Nanobody edits against a Pollutimonas antitoxin domain

The surface covered by the nanobody was a largely helical patch, made up of the target's N-terminal stretch and a helix from the middle of its chain. The target was an antitoxin Xre/MbcA/ParS-like toxin-binding domain-containing protein from Pollutimonas, possibly just one domain of it. Nothing here was measured; all structures and outcomes were computed.

Target sequence: MDPIERILVVQHGIEAENFTNVAQSMRLSKERVAAILGMGASTLDRKIQTKKLLTTDQSERLVATAKLIGQVQTMVEESGDPKGFDAAQWFATWLDKPLSALGGHKPAEIMNTAEGRELVSKLLSTAQSGAYV

Starting nanobody (VHH): QVQLQESGGGLVQPGGSLRLSCAASGDISSFNLMGWYRQAPGHQRELVAVKNRRGITVYTESVKGRFTISRDNARKMVYLQMNSLKPEDTAVYYCNARYVRIKNGGLVADHYWGQGTQVTVSS

Co-folded model of the target and the binder:
């Protein structure tokens, strides 16, 4: 998807059901994913039940998370055997691992800001070269 | 299932105007983006104009100030007003609608395309 088109989609907002799809793919509770992304769980549940759109801010957080999962999938396809690999589940597990590059903090702790998510993207590239190739 | 059908293409002299129409066969209120793309022979399909549901619009640089996209949700129509046409605007013009969702943790877009309408700008 062209970056300009992605911006227009985020400005419009995506359906709240997409949050459920991300949580299910990561095999995490909606409460845990909401906490990681700095979003209110009860507000999200209400929007999901009433089939409403996420706000621009909520949509940006969720779309950025989907991009990171897609980055993991691409990295495995380029350098490993992707058969049976679950990028969303791997990413969820990796988010909870303390990293020396973060002074022992977990990537999950910095997922609530755009700058933090950009750093997570860079850390994923480093993890590929050292962890599972 | 939504079907899209373009009309209004044709042959026009440089400096002329055309108005393209795109009729949808079903509800278009759920689409995140609706717009126009074009493809000249031997070239890749390129964005011309796109509009989201909030009315925010993006145009490719070469058509800014000459082309205007509009949308009539009640009539299920999308329009492209093309003024000050140039030979380089010659192409097949396609109506497009886009539904964006997350599948298996990834961002995916479902595209709906019309059949295209030819616009030819020549002396």
């Amino acid at each position: 998807m062209d970056p300009i088109e992605r911006i227009l989609v985020v400005q419009h907002g995506i359906e709240a059901e997409n949050f459920t799809n991300v949580a299910q793919s990561m095999r995490l509770s909606k409460e845990r994913v909401a906490a990681i992304l700095g979003m209110g769980a009860s507000t999200l549940d209400r929007k999901i039940q009433t089939k409403k759109l996420l706000t621009t801010d909520q949509s940006e957080r969720l779309v950025a998370t989907a991009k990171l999962i897609g980055q993991v999938q691409t990295m495995v396809e380029e350098s490993g055997d992707p058969k049976g690999f679950d990028a969303a589940q791997w990413f969820a597990t990796w988010l909870d691992k303390p990293l020396s590059a973060l002074g022992g903090h977990k990537p999950a702790e910095i997922m609530n800001t755009a700058e933090g998510r950009e750093l997570v993207s860079k850390l994923l590239s480093t993890a590929q070269s050292g962890a599972y190739v | 299932q939504v079907q899209l059908q373009e009309s209004g293409g044709g042959l026009v002299q440089p400096g002329g105007s055309l108005r393209l129409s795109c009729a949808a066969s079903g509800d278009i209120s759920s689409f995140n983006l609706m717009g126009w793309y074009r493809q000249a022979p031997g070239h890749q399909r390129e964005l011309v104009a796109v509009k989201n549901r909030r009315g925010i619009t993006v145009y490719t640089e070469s058509v800014k100030g000459r082309f205007t996209i509009s949308r009539d949700n009640a009539r299920k129509m999308v329009y492209l007003q093309m003024n000050s046409l140039k030979p380089e605007d010659t192409a097949v013009y396609y109506c497009n609608a886009r539904y964006v969702r997350i599948k298996n943790g990834g961002l995916v877009a479902d595209h709906y395309w019309g059949q295209g309408t030819q616009v030819t700008v020549s002396s």

Residues were numbered sequentially along each chain, not by an antibody scheme. Each variant was made from the best design so far, called the reference, and compared with it.

The asparagine 32 to histidine variant, in CDR1, was predicted to bind much better and became the reference. Asn32 had packed on target Val9 and hydrogen-bonded to target His12. The histidine kept the packing but bonded to target Glu15, plausibly a good partner for its ring NH. Elsewhere, binder Arg53 gained a salt bridge to that glutamate, and binder Ile102 and Asn104 made new contacts with target Asn21.

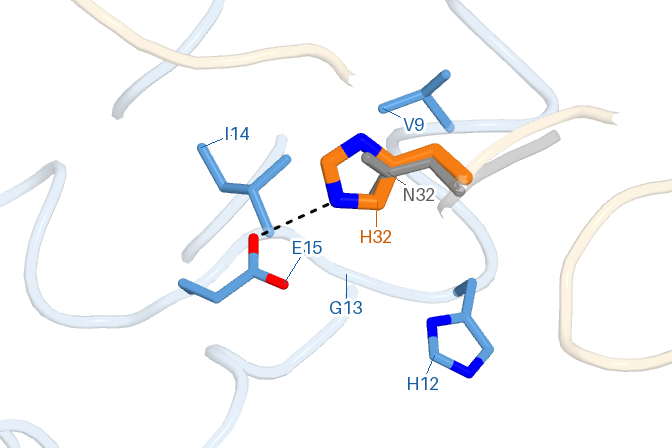
Asparagine 32 to histidine, with the old side chain gray, the new one orange, and target Val9, His12, Gly13, Ile14 and Glu15 blue. Here and below, any dashes link polar atoms that lie close in one sampled model; the discussion ignores those that don't recur across predictions.

Glycine 105 to phenylalanine, in CDR3, gave a looser predicted binder than the reference. The glycine backbone had hydrogen-bonded to target Asn21 and Ser25. Phenylalanine lost those bonds and lay against target Ile69, Gly70, Gln73 and Ala87, while binder Tyr99 lost its bond to target Glu15. The new packing apparently did not make up for the polar contacts.

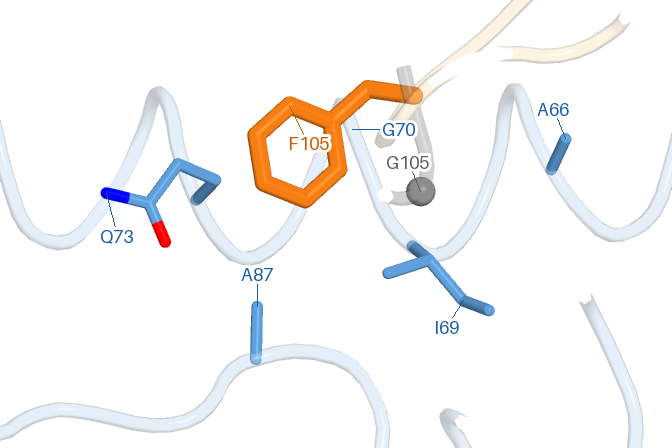
Glycine 105 to phenylalanine near target Ile69, Gly70, Gln73 and Ala87, with the old binder laid onto the new pose.

Valine 58 to alanine in CDR2, together with leucine 107 to asparagine in CDR3, was expected to weaken binding. Val58 had covered target Ile4 and Leu8, but alanine reached only Ile4. Leu107 had rested on target Val63, whereas asparagine found no lasting partner. Both edits removed hydrophobic contact, and either could have caused the loss.

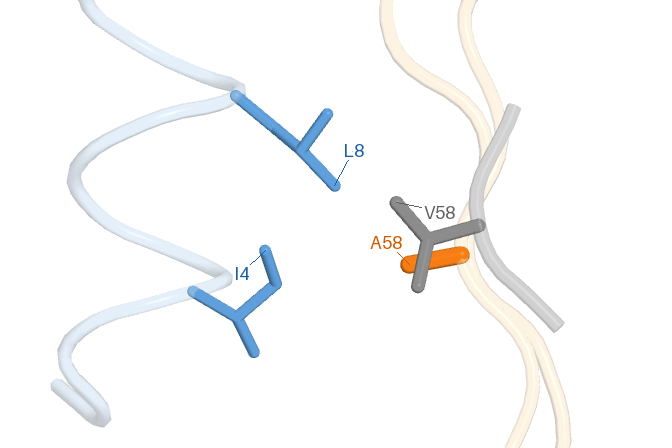
Valine 58 to alanine beside target Ile4 and Leu8.

Compared with the reference, the binder carrying glycine 105 to valine showed a large loss of predicted affinity. The backbone bonds to target Asn21 and Ser25 gave way to packing on target Gln73, and binder Ile102 and Asn104 also let go of Asn21. Valine was smaller than phenylalanine yet fared worse, so the loop may have needed glycine's backbone freedom as well as its small size.

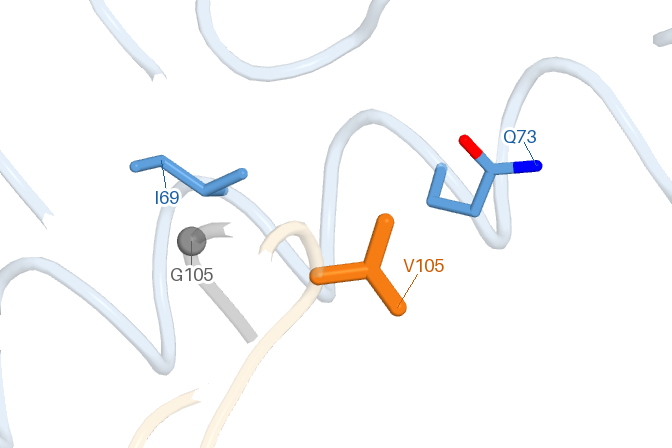
Glycine 105 to valine near target Ile69 and Gln73, with the old binder laid onto the new pose.

The variant combining isoleucine 56 to asparagine in CDR2 with histidine 111 to arginine in CDR3 was improved in predicted binding, and both edits were carried forward. Ile56 had packed on target Leu8 and Gln11, which asparagine only grazed, though binder Val50 now met Leu8. His111 had made no lasting contact, while arginine formed a salt bridge with target Glu5. That charge pair was a plausible source of the gain, but the edits were not tested separately.

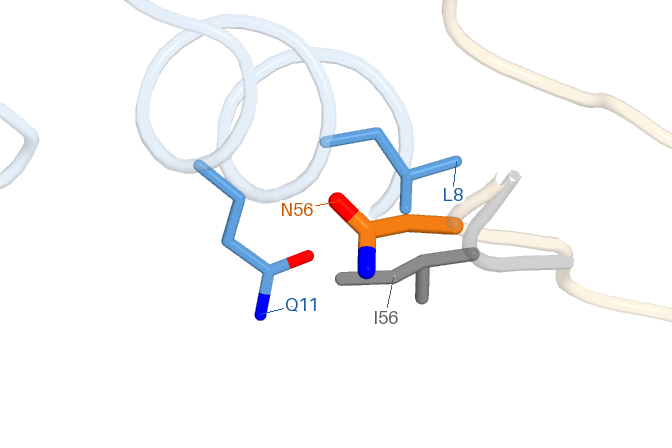
Isoleucine 56 to asparagine beside target Leu8 and Gln11.

The leucine 33 to tryptophan variant, in CDR1, was predicted to bind much worse and was dropped. Leu33 had fitted against target Glu5, Leu8 and Val9. With tryptophan the complex could not be placed reliably, so its contacts were unknown. The large ring probably did not fit the space.

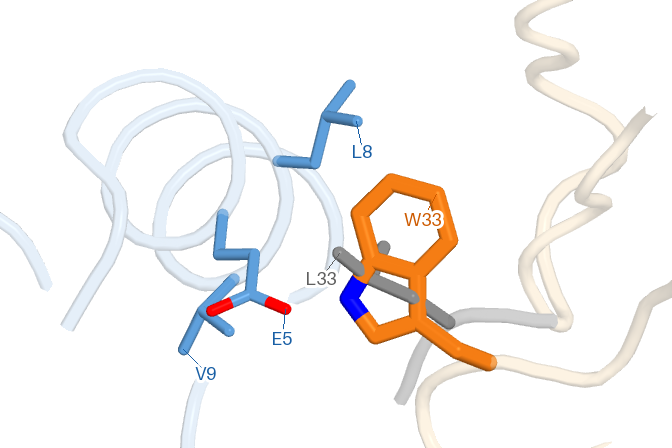
Leucine 33 to tryptophan with target Glu5, Leu8 and Val9.

Asparagine 56 to methionine produced a binder modelled as looser than the reference. Where asparagine had only brushed target Leu8 and Gln11, methionine packed on Gln11, and binder Asn52 regained packing on Leu8. These added contacts did not explain the loss.

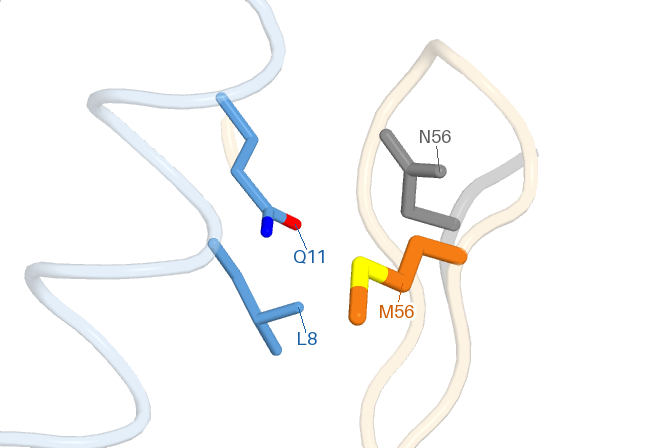
Asparagine 56 to methionine beside target Leu8 and Gln11.

Arginine 53 to alanine, in CDR2, was expected to improve binding greatly, and this variant became the reference. Arg53 had packed on and hydrogen-bonded to target His12 and formed a salt bridge with target Glu15. Alanine kept only a faint touch on His12, so the contacts did not account for the gain. Possibly, holding a long, charged side chain there had cost more than its bonds returned.

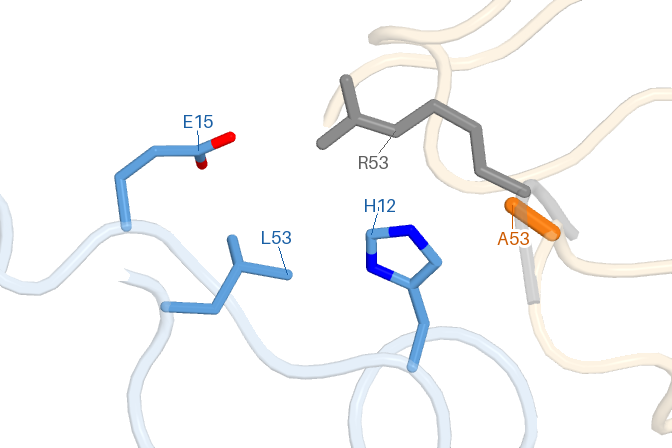
Arginine 53 to alanine with target His12, Glu15 and Leu53.

Against this reference, the binder carrying asparagine 52 to leucine, in CDR2, showed a steep fall in predicted affinity. Asn52 had hydrogen-bonded to the backbone of target Leu8 and packed on target His12. Leucine, similar in size but without a polar group, only packed on Leu8, and binder Val50 and Asn56 lost contacts too. The amide's hydrogen bond had probably held CDR2 in place.

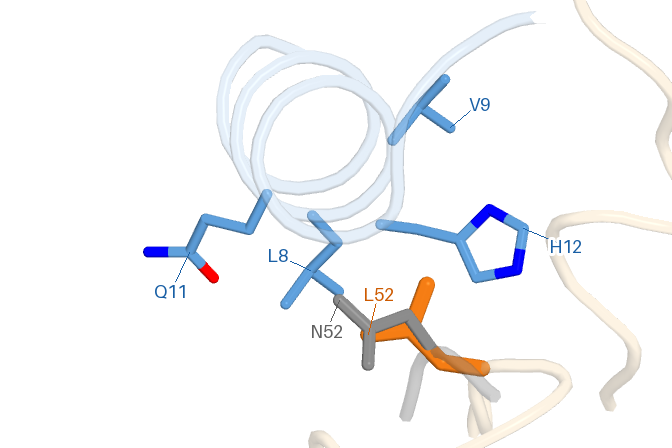
Asparagine 52 to leucine among target Leu8, Val9, Gln11 and His12.

The histidine 32 to phenylalanine variant was severely impaired in modelled binding. His32 had packed on target Val9 and His12 and bonded to target Glu15. Phenylalanine held no stable contact, and neighbouring binder Leu33 came away from target Glu5 and Val9. A ring alone was apparently not enough, since both asparagine and histidine had supplied a hydrogen bond here.

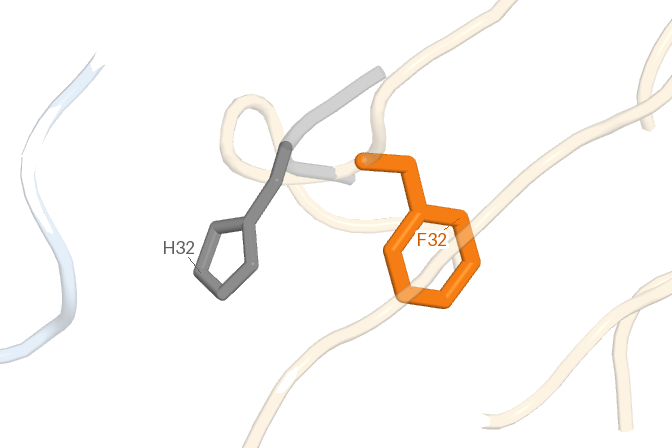
Histidine 32 to phenylalanine, with the old binder laid onto the new pose and no target residue close enough to draw.

The glycine 105 to valine variant, remade on the current reference, was predicted to bind much worse and was set aside. The backbone bonds to target Asn21 and Ser25 again disappeared, and valine merely skimmed target Ile69 and Gly70. Binder Tyr99 also lost its bond to target Glu15. The repeat strengthened the inference that this loop depended on glycine.

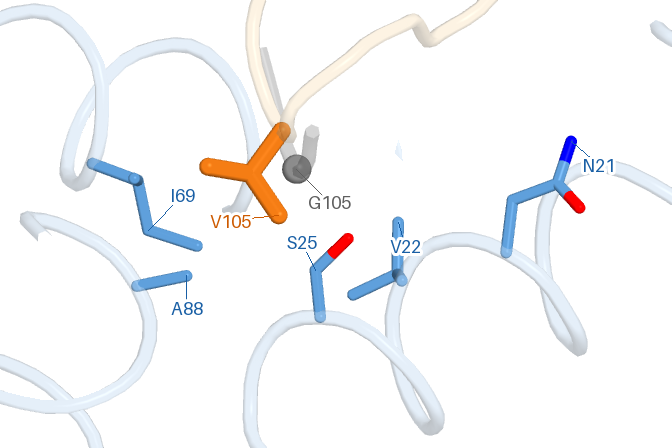
Glycine 105 to valine with target Asn21, Val22, Ser25, Ile69 and Ala88.

Isoleucine 102 to leucine, in CDR3, yielded a far looser predicted binder. Ile102 had packed on target Asn18, Asn21, Val22, Leu62 and Ala66, with backbone bonds to both asparagines. Leucine kept most of this, trading packing on Asn21 for target Ile14, but binder Leu107 lost its hold on target Val63 and Ala66. Moving the side-chain branch may have unsettled the loop, although the contact changes were modest for so large a loss.

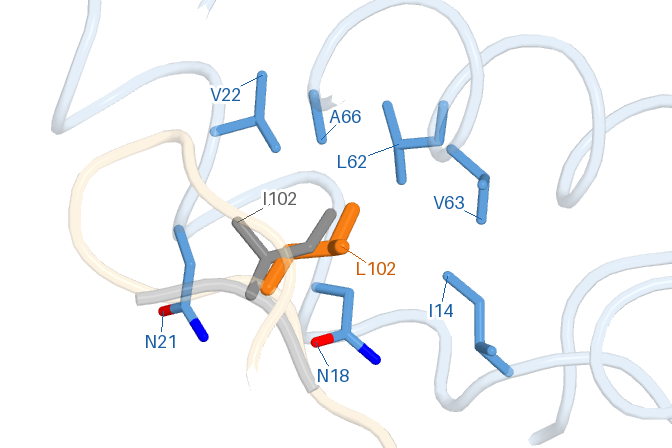
Isoleucine 102 to leucine among target Ile14, Asn18, Asn21, Val22, Leu62, Val63 and Ala66.

Leucine 33 to tyrosine was expected to weaken binding sharply. Tyrosine still packed on target Glu5 and Val9 and added a hydrogen bond to Glu5, but it lost the leucine's contact with target Leu8. Together with the tryptophan result, this suggested a site suited to a compact aliphatic side chain and too tight for an aromatic one.

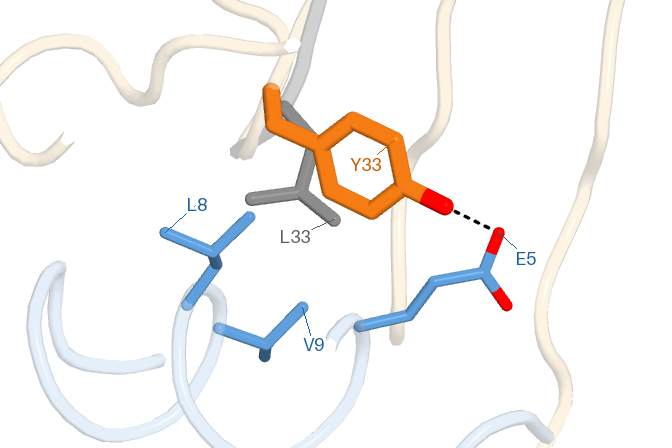
Leucine 33 to tyrosine beside target Glu5, Leu8 and Val9.

Relative to the reference, the binder carrying lysine 103 to serine, in CDR3, showed essentially no change in predicted affinity and was not adopted. Lysine had only glanced off target Asn21, and serine made no persistent contact, so there was probably little to lose.

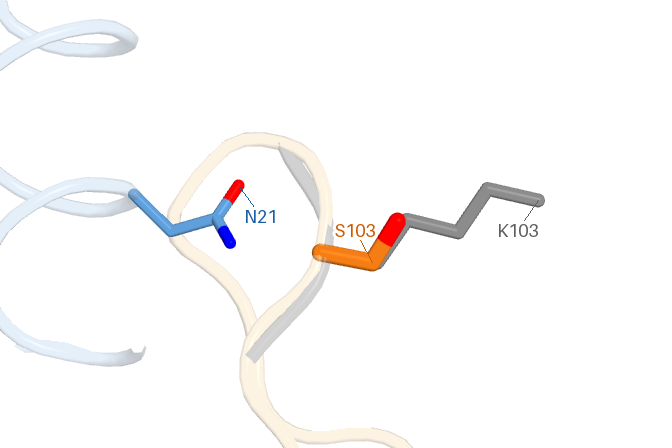
Lysine 103 to serine near target Asn21.

The arginine 98 to leucine variant, in CDR3, was improved in computed binding and took over as the reference. Arg98 had formed a salt bridge with target Glu5, and leucine packed against that residue instead. Binder Arg111 and Tyr37 also served Glu5, so another positive charge may have been redundant, making nonpolar cover the better use of the position.

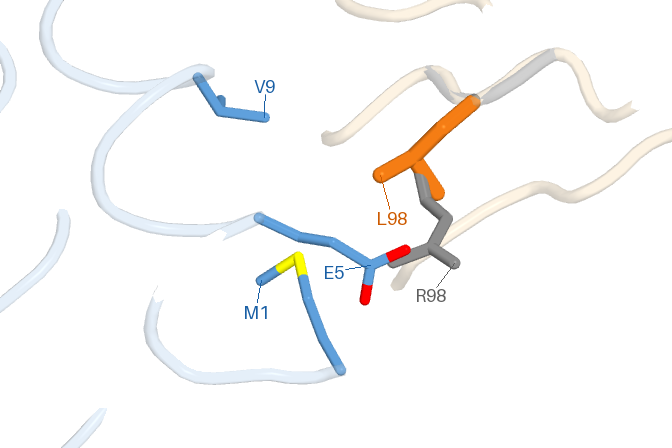
Arginine 98 to leucine with target Met1, Glu5 and Val9.

The phenylalanine 31 to valine variant, in CDR1, brought no predicted gain or loss and was not kept. The ring had made only marginal contact with target His12, and valine made none that lasted, consistent with a position at the rim of the interface.

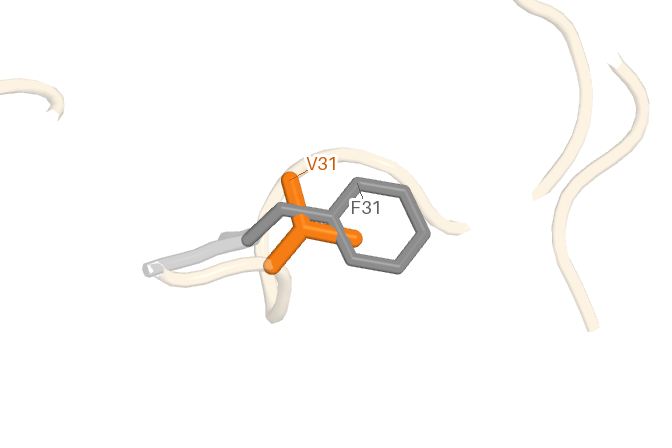
Phenylalanine 31 to valine, with no target residue close enough to draw.

Arginine 54 to lysine, in CDR2, gave a binder modelled as about as tight as the reference, which stayed in place. Both residues packed on target His12 and hydrogen-bonded to its backbone. Either long, basic side chain seemed able to do the job.

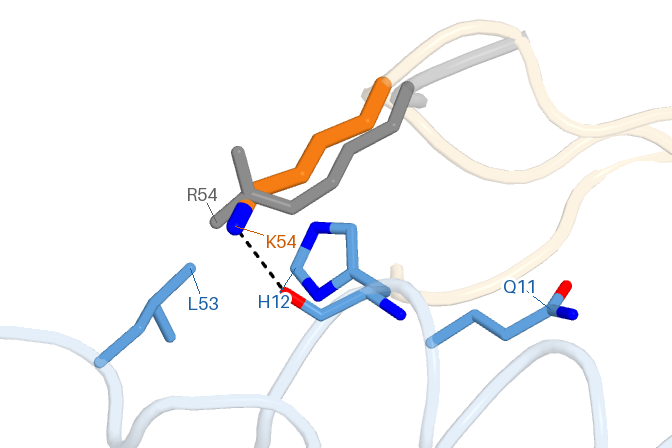
Arginine 54 to lysine with target Gln11, His12 and Leu53.

Lysine 103 to tyrosine was expected to leave binding about as it was, and was not carried forward. Tyrosine gave up the lysine's light touch on target Asn21 and found no partner of its own. As with serine, the side chain appeared to matter little.

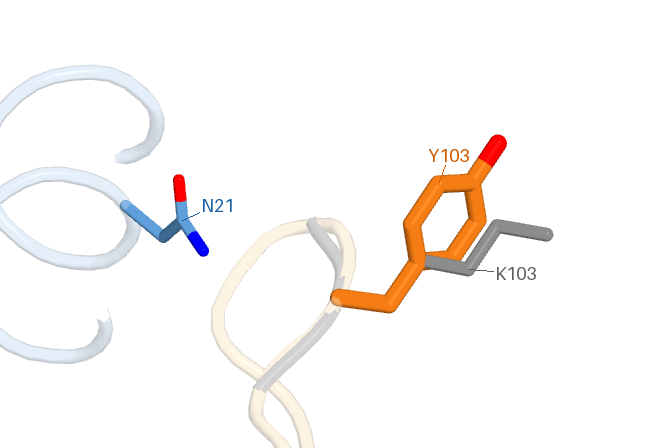
Lysine 103 to tyrosine near target Asn21.

The best design overall was the reference established by arginine 98 to leucine, which also carried asparagine 32 to histidine, arginine 53 to alanine, isoleucine 56 to asparagine and histidine 111 to arginine. It was predicted to bind far better than the start, with a confidently modelled interface.

Final nanobody: QVQLQESGGGLVQPGGSLRLSCAASGDISSFHLMGWYRQAPGHQRELVAVKNARGNTVYTESVKGRFTISRDNARKMVYLQMNSLKPEDTAVYYCNALYVRIKNGGLVADRYWGQGTQVTVSS

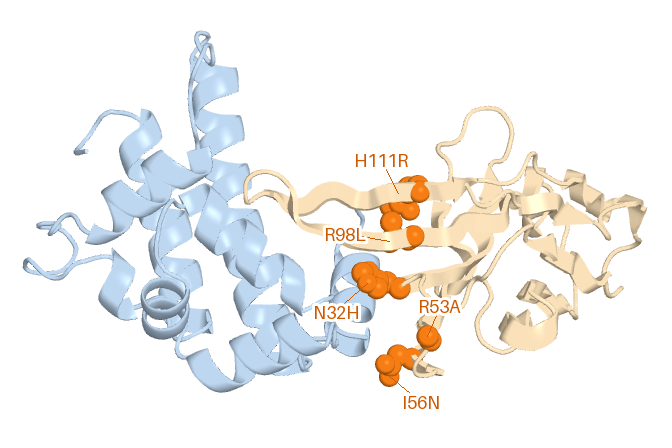
The whole final complex, with the target pale blue, the binder pale orange and the side chains that differ from the start as orange spheres.

On the target's first helix and the loop after it, the predictions favored compact hydrophobic side chains among well-placed polar ones. Binder Leu33 covered target Glu5, Leu8 and Val9, supported by binder Val50, Val58 and Val100. Binder Asn52 bonded to the backbone of target Leu8, binder His32 and Tyr99 to target Glu15, and a basic residue at binder position 54 to the backbone of target His12. Target Glu5 was best met by binder Tyr37 and Arg111 with a nonpolar Leu98 alongside. Around target Asn18, Asn21, Ser25 and the helix bearing Leu62, Val63 and Ala66, the favored CDR3 had isoleucine at 102 and glycine at 105, each making backbone bonds, with Leu107 adding hydrophobic packing.

The predictions argued against aromatics at binder position 33, nonpolar replacements at 32 and 52, bulk at 105, leucine at 102, methionine at 56, and giving up Val58 and Leu107 together. Alanine was much preferred to arginine at 53, while positions 31 and 103 tolerated the changes tried. Salt bridges were not valuable in themselves, since predicted binding improved when those at binder positions 53 and 98 were removed.